An antibody Fv against a DRTGG domain-containing protein

This site posed a problem of mixed chemistry. Its helices and loops set methionines and leucines among histidines, asparagines and glutamates, so a binder had to cover greasy side chains while satisfying their polar neighbours. The target was a DRTGG domain-containing protein from a Clostridiales bacterium.

Target sequence: MRTVSEIIEAMNLNVLTEVYRPDAEVKKGYAGDMLSHVMAHLESSECWFTILNSINVIAVASLNECPLVILTEGVVLQDPVVEKAKDEEICVCNTDMDTYTACAVLNGIMETMEA

Starting Fv: VH: EVQLVESGGGLIQPGGSLRLSCAASGLTFSSSVFSWVRQAPGKGLEWVSVINRSGRGWYADSVKGRFTISRDNSKNTLYLQMNSLRAEDTAVYYCARHESYGLSWGQGTLVTVSS VL: DIQMTQSPSSLSASVGDRVTITCQASQDTNDSLNWYQQKPGKAPKLLIYDTSSLYTGVPSRFSGSGSGTDFTFTISSLQPEDIATYYCQQLYEVALTFGQGTRLEIK

Structure prediction before any mutation:
Amino acid sequence: MRTVSEIIEAMNLNVLTEVYRPDAEVKKGYAGDMLSHVMAHLESSECWFTILNSINVIAVASLNECPLVILTEGVVLQDPVVEKAKDEEICVCNTDMDTYTACAVLNGIMETMEA
Amino acid sequence: EVQLVESGGGLIQPGGSLRLSCAASGLTFSSSVFSWVRQAPGKGLEWVSVINRSGRGWYADSVKGRFTISRDNSKNTLYLQMNSLRAEDTAVYYCARHESYGLSWGQGTLVTVSS
Amino acid sequence: DIQMTQSPSSLSASVGDRVTITCQASQDTNDSLNWYQQKPGKAPKLLIYDTSSLYTGVPSRFSGSGSGTDFTFTISSLQPEDIATYYCQQLYEVALTFGQGTRLEIK
């Protein structure tokens, strides 16, 4: 279990919005690009890996109280999406890693940091 | 087996108030996201509201400020408080649980708003 | 909100006919598009999810296709029990909007 700020640092993530809840705890990751599946299953203790960059990502993250969204494959946000994330206080980062690699790196960090 | 059973519908005058209940079983209630969806007689389906795991609600514009979605996790029960009812609120009201594949539905309860 | 426009609004066909219903979204849905069957007095029943995936227990005569904003629902050989109203639904937004419905009758 690691905080949002620890994960951002350990994975060298680029912050696209803001770190609103640096001490929020993350127990594992959830990877998915089908919003109906994410809406049904994403837990508030999970960070969310996705290649989606639409305003609906922010809405789903807010609905599920997601502490950290990680966009993979270098995906970026357009300005209206950034503004919505500010309104909803959703932390969105990105990484150039693909989704499989990013998930594997997080899992390695979680196992190393938890004894 | 997941079961959702709505109750509390009936006849009410315009301007009145009514509270709908949805009793849920066969699921982990506290980890579920729920919606209310309504259908006016002879008309299509209209989403009304969604509630997240912590009890925060989102609403369709047509009901915002008049309806309040809530949940009691100790009773496995979802509620819809409807105030300032109007004739156009006449509908069958369904509660629904968000699943990976979409919504799983109850059988509905009829609300009639008429002088 | 994503607006869903369904065509036709009503349809009459004979047993054994191929039936096609279309649904158009006002914006990209990322293929998060479901099809429901609703019989009078009953809750909607899921047939197709994620554009083309057949829900468990649904007969194979039902199918879905499409991408982006344009989607098609097909009954390959209409049966008498298929009399119902059919709805598409997008699940790409939290505000889950539905098409206005297609009422299907048997001649």
């Amino acid at each position: 279990m690691r905080t949002v700020s620890e994960i951002i640092e350990a994975m060298n993530l680029n912050v696209l919005t803001e770190v609103y809840r640096p001490d929020a705890e993350v127990k594992k990751g959830y990877a998915g690009d089908m919003l109906s599946h994410v809406m049904a299953h994403l837990e508030s203790s999970e960070c969310w890996f996705t290649i989606l960059n639409s305003i609906n990502v922010i809405a789903v993250a807010s609905l599920n109280e997601c502490p950290l969204v990680i966009l993979t494959e270098g995906v970026v946000l357009q300005d209206p999406v950034v503004e919505k994330a500010k309104d909803e206080e959703i932390c969105v980062c990105n990484t150039d890693m693909d989704t499989y690699t990013a998930c594997a790196v997080l899992n390695g960090i979680m196992e190393t940091m938890e004894a | 087996e997941v079961q959702l059973v709505e109750s509390g519908g009936g006849l009410i005058q315009p301007g009145g108030s009514l509270r709908l209940s949805c009793a849920a079983s066969g699921l982990t209630f506290s980890s579920s996201v729920f919606s209310w969806v309504r259908q006016a007689p002879g008309k299509g389906l209209e989403w009304v509201s969604v509630i997240n795991r912590s009890g925060r609600g989102w609403y369709a514009d047509s009901v915002k400020g008049r309806f309040t979605i809530s949940r009691d996790n100790s009773k496995n029960t979802l509620y819809l408080q409807m105030n300032s009812l109007r004739a156009e609120d006449t509908a069958v009201y369904y509660c629904a649980r968000h699943e990976s594949y979409g919504l799983s539905w109850g059988q509905g309860t009829l609300v009639t708003v008429s002088s | 909100d994503i607006q869903m426009t369904q065509s036709p609004s009503s349809l009459s066909a004979s047993v054994g006919d191929r039936v096609t219903i279309t649904c158009q979204a006002s914006q990209d849905t990322n293929d998060s598009l479901n099809w429901y069957q609703q019989k009078p007095g009953k809750a909607p029943k899921l047939l197709i999810y994620d554009t083309s995936s057949l829900y468990t227990g649904v007969p194979s005569r039902f199918s879905g296709s499409g991408s982006g904003t344009d989607f098609t629902f097909t009954i390959s050989s209409l049966q008498p029990e298929d009399i119902a109203t059919y709805y598409c639904q997008q699940l790409y937004e939290v505000a889950l909007t539905f098409g206005q419905g297609t009422r299907l009758e048997i001649k």

All structures and outcomes here were predicted by modelling, and none was tested at the bench. HC and LC mark the binder's heavy and light chains, each numbered sequentially, and residues without a prefix belong to the target. Each candidate was built on the best design so far, its parent.

1. The first candidate carried HC p.Ser54Gly/HC p.Arg56Lys/LC p.Glu93Gly. In CDR-H2, HC Ser54 had hydrogen-bonded to Glu65, and HC Arg56 had bonded to Ser62 and formed a salt bridge with Glu88. LC Glu93 in CDR-L3 had only grazed Met39 and Asn56. This was likely a better binder and became the parent. HC Lys56 kept the salt bridge, HC Gly54 gave up the bond to Glu65, and the LC Gly93 backbone bonded to Asn56. HC Trp58 also gained a bond to Glu88. Shedding a poorly engaged glutamate may have let CDR-L3 settle, but no mutation could be credited alone.

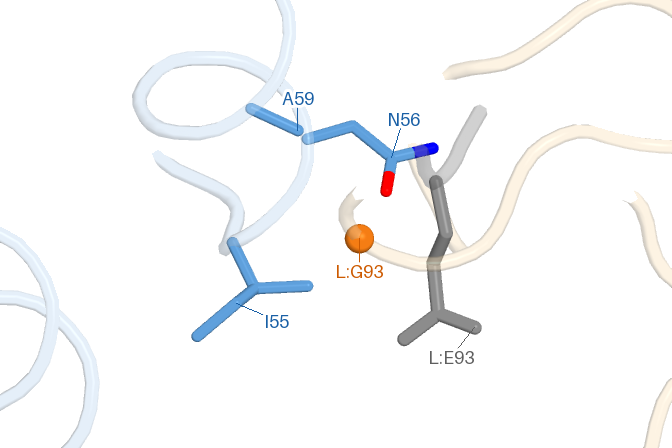
LC p.Glu93Gly near Ile55, Asn56 and Ala59, with the old binder overlaid on the new pose, the old side chain gray, the new residue orange and target residues blue. Throughout, dashed lines are the polar contacts of just the one model drawn; the discussion ignores those that don't recur across predictions.

2. HC p.Trp58Tyr changed a CDR-H2 ring that had packed against Ser62, Leu63 and Glu88 and hydrogen-bonded to Glu88. The predicted interaction gained strength, and the mutation was carried forward. Tyrosine lost the Ser62 contact but kept the rest, while HC Arg53 gained a main-chain bond with Leu63 and HC Ser100 gained bonds to His37. The smaller ring probably let the heavy-chain loops seat better while still offering the carboxylate a donor.

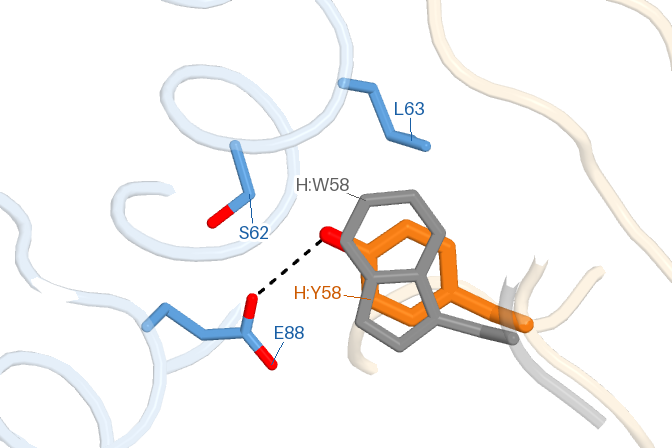
HC p.Trp58Tyr with Ser62, Leu63 and Glu88.

3. LC p.Tyr49Arg replaced a framework tyrosine that had rested on Met34. Relative to the parent, predicted binding deteriorated. The arginine merely brushed His37, and although LC Asp50 gained a bond to Ser36, HC Ser100 lost its bonds to His37 and His41. Aromatic faces pack well against methionine, and a flexible, charged side chain was presumably a poor substitute.

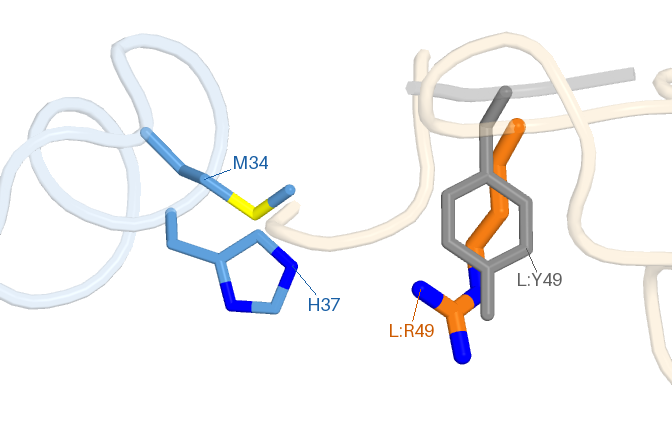
LC p.Tyr49Arg with Met34 and His37.

4. In HC p.Tyr101Phe/LC p.Tyr49Ser/LC p.Gly93Leu, the outgoing residues had respectively grazed Ser36 from CDR-H3, packed on Met34 and made a backbone bond to Asn56. Together the mutations greatly weakened the modelled interaction. HC Phe101 packed on His37, and LC Leu93 reached Ile55 while keeping its backbone bond. However, LC Ser49 made no stable contact, and LC Leu91 stopped packing on Asn56. Uncovering Met34 was a plausible cost, though it could not be separated from the other changes.

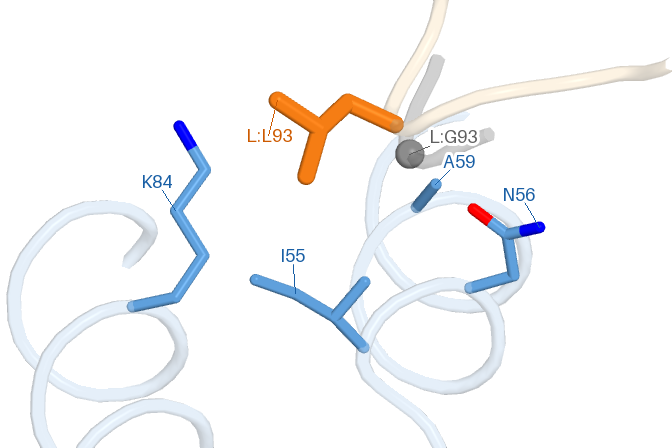
LC p.Gly93Leu with Ile55, Asn56, Ala59 and Lys84.

5. Next came HC p.Tyr101Arg/LC p.Asp31Glu/LC p.Leu91Gly. HC Tyr101 had lain at the edge of Ser36, LC Asp31 in CDR-L1 had packed on Leu35, and LC Leu91 in CDR-L3 had both packed against Asn56 and bonded to it through the backbone. The set left the Fv a much weaker predicted binder. HC Arg101 and LC Glu31 found no steady partner, and LC Gly91 scarcely reached Asn56. The pose shifted, costing HC Arg53 its hold on Leu63 and Asn64 and HC Lys56 its salt bridge. Lost light-chain support may thus have unsettled the heavy chain too.

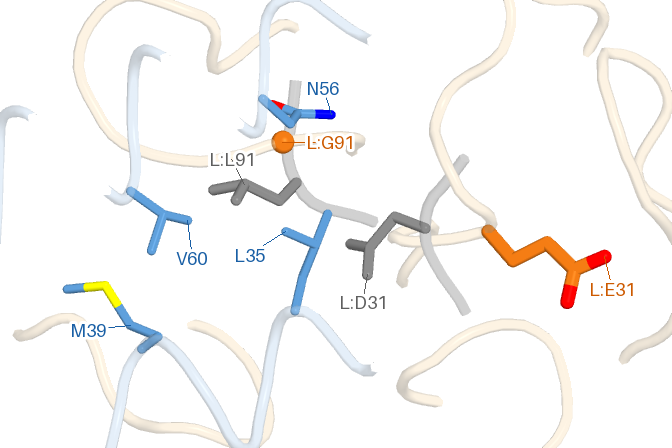
LC p.Leu91Gly/LC p.Asp31Glu with Leu35, Met39, Asn56 and Val60.

6. HC p.Val33Glu/LC p.Leu91Glu/LC p.Val94Leu altered aliphatic residues in CDR-H1 and CDR-L3. HC Val33 had packed on Met39 and Leu63, LC Leu91 on Asn56, and LC Val94 on Ala59 and Leu63. This was likely a far poorer binder than the parent. No reliable pose emerged, so new contacts could not be read. Burying carboxylates against a largely nonpolar surface would be costly, and the larger leucine might have added crowding.

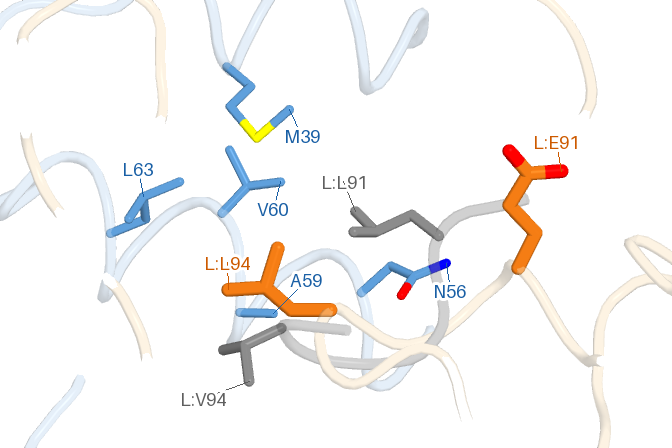
LC p.Val94Leu/LC p.Leu91Glu with Met39, Asn56, Ala59, Val60 and Leu63.

7. LC p.Tyr92Arg replaced a CDR-L3 ring that had packed on Ile55. The interaction kept roughly its predicted strength, and the parent stayed. Arginine made only glancing contact with Ile55 and Asn56, while LC Asn30 gained bonds to the backbone of Asn53 and Ser54. Those bonds may have offset the lost packing.

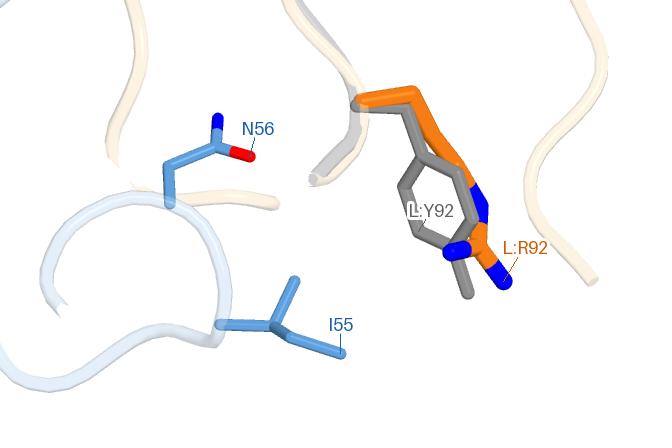
LC p.Tyr92Arg with Ile55 and Asn56.

8. HC p.Ser100Asp changed a CDR-H3 serine whose backbone had bonded to Ser36 and His37 and whose hydroxyl had bonded to His37 and His41. Computed binding declined against the parent. Aspartate packed on both histidines and kept the bonds to Ser36 and His41, but those to His37 disappeared, as did the packing of LC Tyr49 on Met34. A small hydroxyl, able to donate or accept, seemed to fit here better than a larger carboxylate.

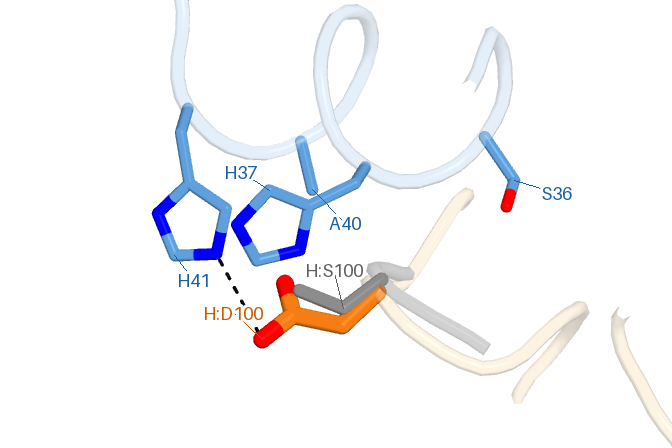
HC p.Ser100Asp with Ser36, His37, Ala40 and His41.

9. HC p.Arg53Ser/HC p.Gly54Ser/LC p.Tyr92Phe involved CDR-H2 and CDR-L3. HC Arg53 had bonded to the backbones of Leu42 and Leu63 and packed on Asn64, HC Gly54 had skimmed Glu65, and LC Tyr92 had lain on Ile55. The combination sharply weakened the predicted interaction. In a shifted pose, HC Ser54 bonded to Glu65 and LC Phe92 packed on Leu35, Leu52, Ser54 and Asn56. But HC Ser53 held nothing, and HC Val33 left Met39 and Leu63. Serine was probably too short to replace the arginine as an anchor, although that mutation was not tried alone.

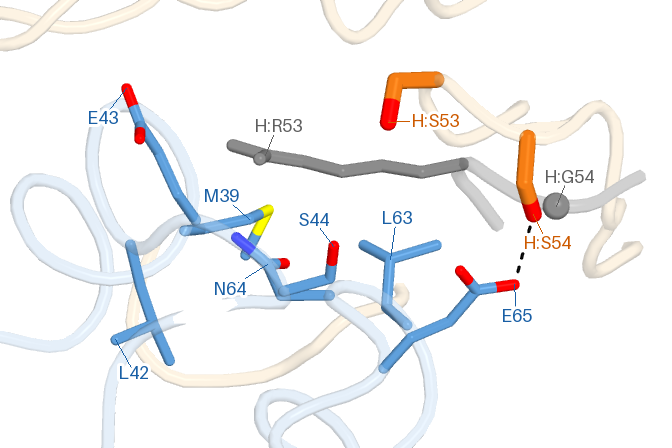
HC p.Arg53Ser/HC p.Gly54Ser with Met39, Leu42, Glu43, Leu63, Asn64 and Glu65.

10. HC p.Asn52Arg/HC p.Ser100Thr/LC p.Leu91Tyr enlarged residues in separate loops. HC Asn52 had bonded to the Ser62 backbone and packed on Leu63, HC Ser100 had engaged Ser36, His37 and His41, and LC Leu91 had held Asn56. These mutations left the Fv a far weaker binder in the prediction, without a trustworthy pose. Extra bulk at closely fitted positions was a reasonable suspect, but there were no contacts to show which mattered.

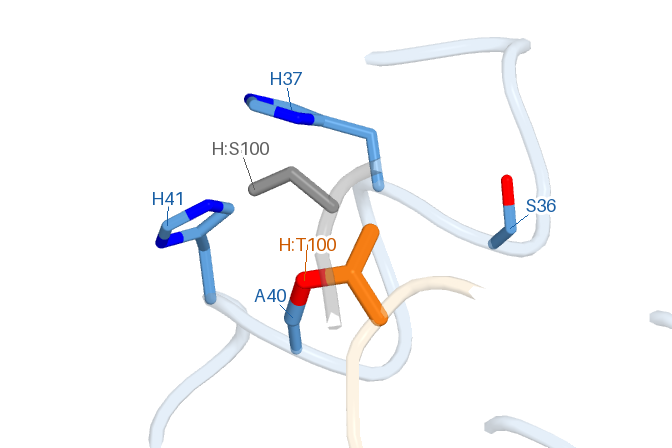
HC p.Ser100Thr with Ser36, His37, Ala40 and His41.

11. LC p.Tyr49Ile put an aliphatic side chain in place of the framework ring on Met34. It was likely a much poorer binder than the parent. Isoleucine made no lasting target contact, and LC Tyr92 came off Ile55. Hydrophobicity alone was apparently insufficient, perhaps because the short, branched side chain could not reach the methionine.

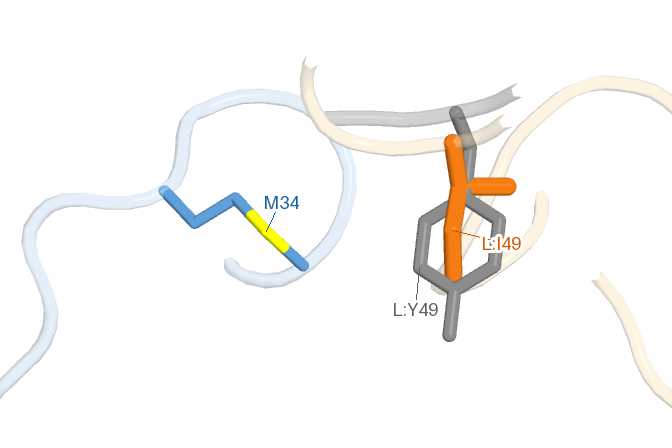
LC p.Tyr49Ile with Met34.

12. HC p.Arg53Lys/LC p.Thr29His/LC p.Asn30Lys changed the CDR-H2 residue spanning Leu42, Leu63 and Asn64, along with part of CDR-L1. There, the LC Thr29 backbone had bonded to Ser54, and LC Asn30 had brushed Leu52, Asn53 and Ser54. The modelled interaction grew stronger, making this the new parent. HC Lys53 kept the arginine's contacts and added a hydrogen bond to Asn64. The LC His29 backbone bonded to Asn56 and LC Lys30 packed on Ser54, though HC Ser100 lost its side-chain bond to His37. The gain could have come from either chain or both.

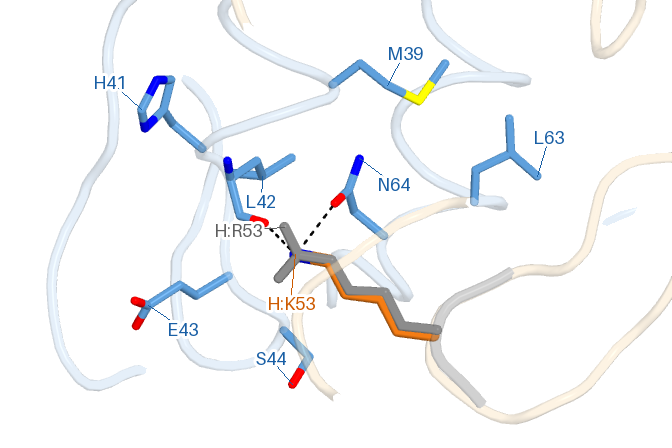
HC p.Arg53Lys with Met39, His41, Leu42, Leu63 and Asn64.

13. LC p.Tyr49Leu again replaced the tyrosine lying against Met34. Relative to the new parent, predicted binding fell. Leucine barely reached the methionine, and no other contact changed. Every replacement tried here had lost this packing, which suggested a need for the reach and flat face of the ring.

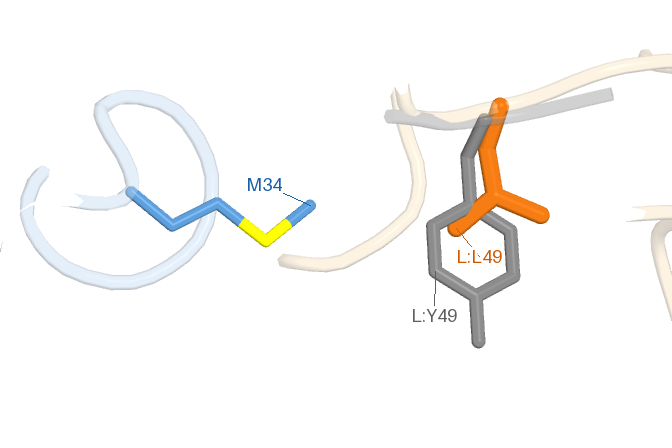
LC p.Tyr49Leu with Met34.

14. HC p.Glu99Asp/LC p.Tyr55Gln/LC p.Ala95Glu altered peripheral residues. HC Glu99 in CDR-H3 had only skimmed Ser36 and Ala40, while the others, in CDR-L2 and CDR-L3, had no steady target contact. The mutations left the computed interaction essentially alone and were not retained. HC Asp99 made the same faint contacts and the others still made none, so these side chains probably contributed little.

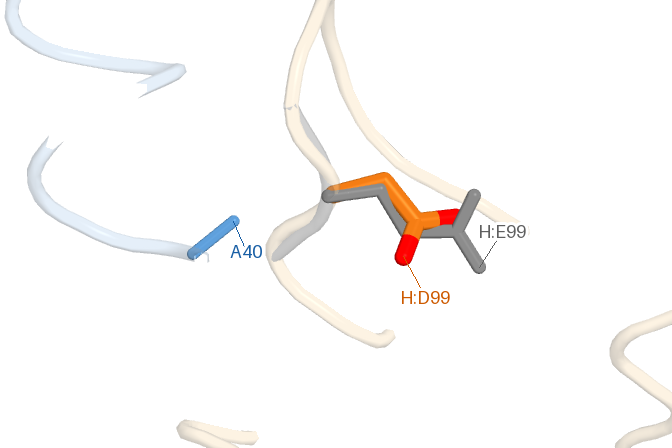
HC p.Glu99Asp with Ala40.

15. HC p.Tyr58Glu replaced the ring that had packed on Leu63 and Glu88 and hydrogen-bonded to the latter. It left the Fv a weaker predicted binder. Glutamate hardly touched Leu63, and although HC Lys53 gained contacts with His41 and Glu43, HC Val33 lost Met39 and Leu63. The carboxylate probably covered the leucine poorly and repelled Glu88, whereas tryptophan and tyrosine had each supplied a ring and a donor.

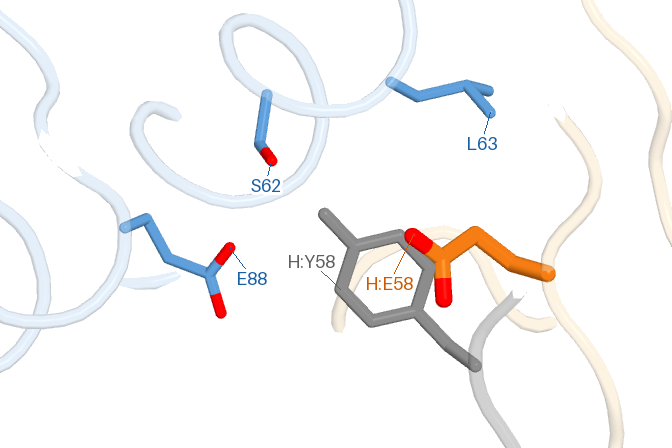
HC p.Tyr58Glu with Ser62, Leu63 and Glu88.

16. LC p.Ala95Glu, now on its own, changed a CDR-L3 residue with no stable target contact. This was likely on par with the parent, which was kept. The glutamate also found no partner, consistent with a position outside the interface, and the loss of the LC Leu91 backbone bond to Asn56 had no evident cost.

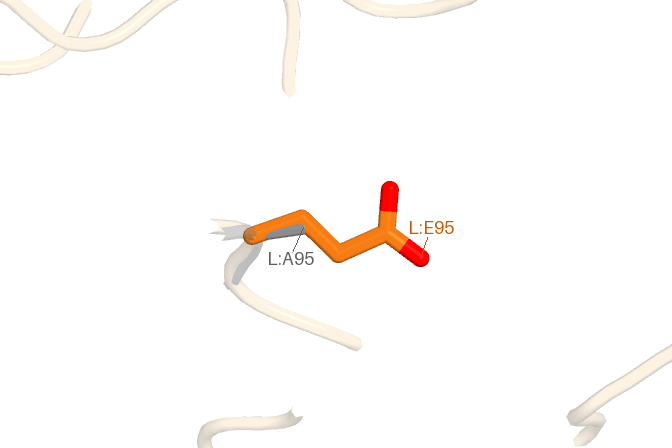
LC p.Ala95Glu, with no target residue near enough to be drawn.

The best design overall was candidate 12, carrying HC p.Arg53Lys/HC p.Ser54Gly/HC p.Arg56Lys/HC p.Trp58Tyr/LC p.Thr29His/LC p.Asn30Lys/LC p.Glu93Gly. It was predicted to bind far better than the starting Fv, through a confidently modelled interface.

Final Fv: VH: EVQLVESGGGLIQPGGSLRLSCAASGLTFSSSVFSWVRQAPGKGLEWVSVINKGGKGYYADSVKGRFTISRDNSKNTLYLQMNSLRAEDTAVYYCARHESYGLSWGQGTLVTVSS VL: DIQMTQSPSSLSASVGDRVTITCQASQDHKDSLNWYQQKPGKAPKLLIYDTSSLYTGVPSRFSGSGSGTDFTFTISSLQPEDIATYYCQQLYGVALTFGQGTRLEIK

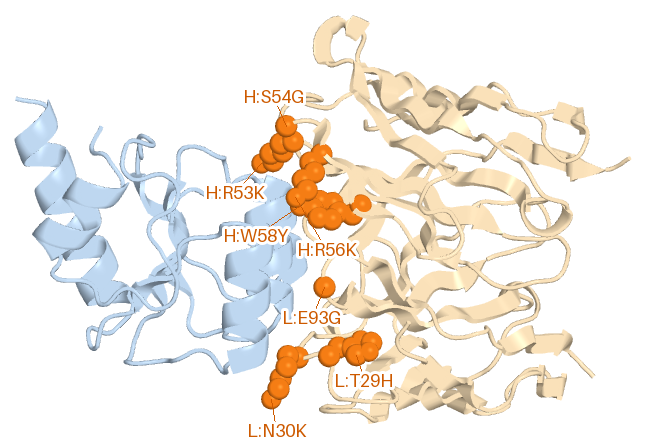
The whole final complex, with the target pale blue, the binder pale orange and side chains that differ from the start as orange spheres.

The predictions favored nonpolar cover for Met39, Ala59 and Leu63, supplied by HC Val33, HC Val50 and LC Val94, with polar contacts around it. Single mutations gave the clearest preferences: tyrosine at HC 58 for Leu63 and Glu88, tyrosine at LC 49 for Met34, and serine over aspartate at HC 100 beside His37 and His41. Evidence from combined mutations supported a long basic residue at HC 53 reaching the Leu42 backbone, lysine at HC 56 for Glu88, and asparagine at HC 52. It also supported LC Leu91 and LC Gly93 against Asn56, with LC His29 and LC Lys30 alongside. LC 92, LC 95 and HC 99 appeared more tolerant. The models argued against removing the ring from Met34, placing an acid beside Glu88 or the nonpolar patch, and substantially resizing several closely fitted residues at once.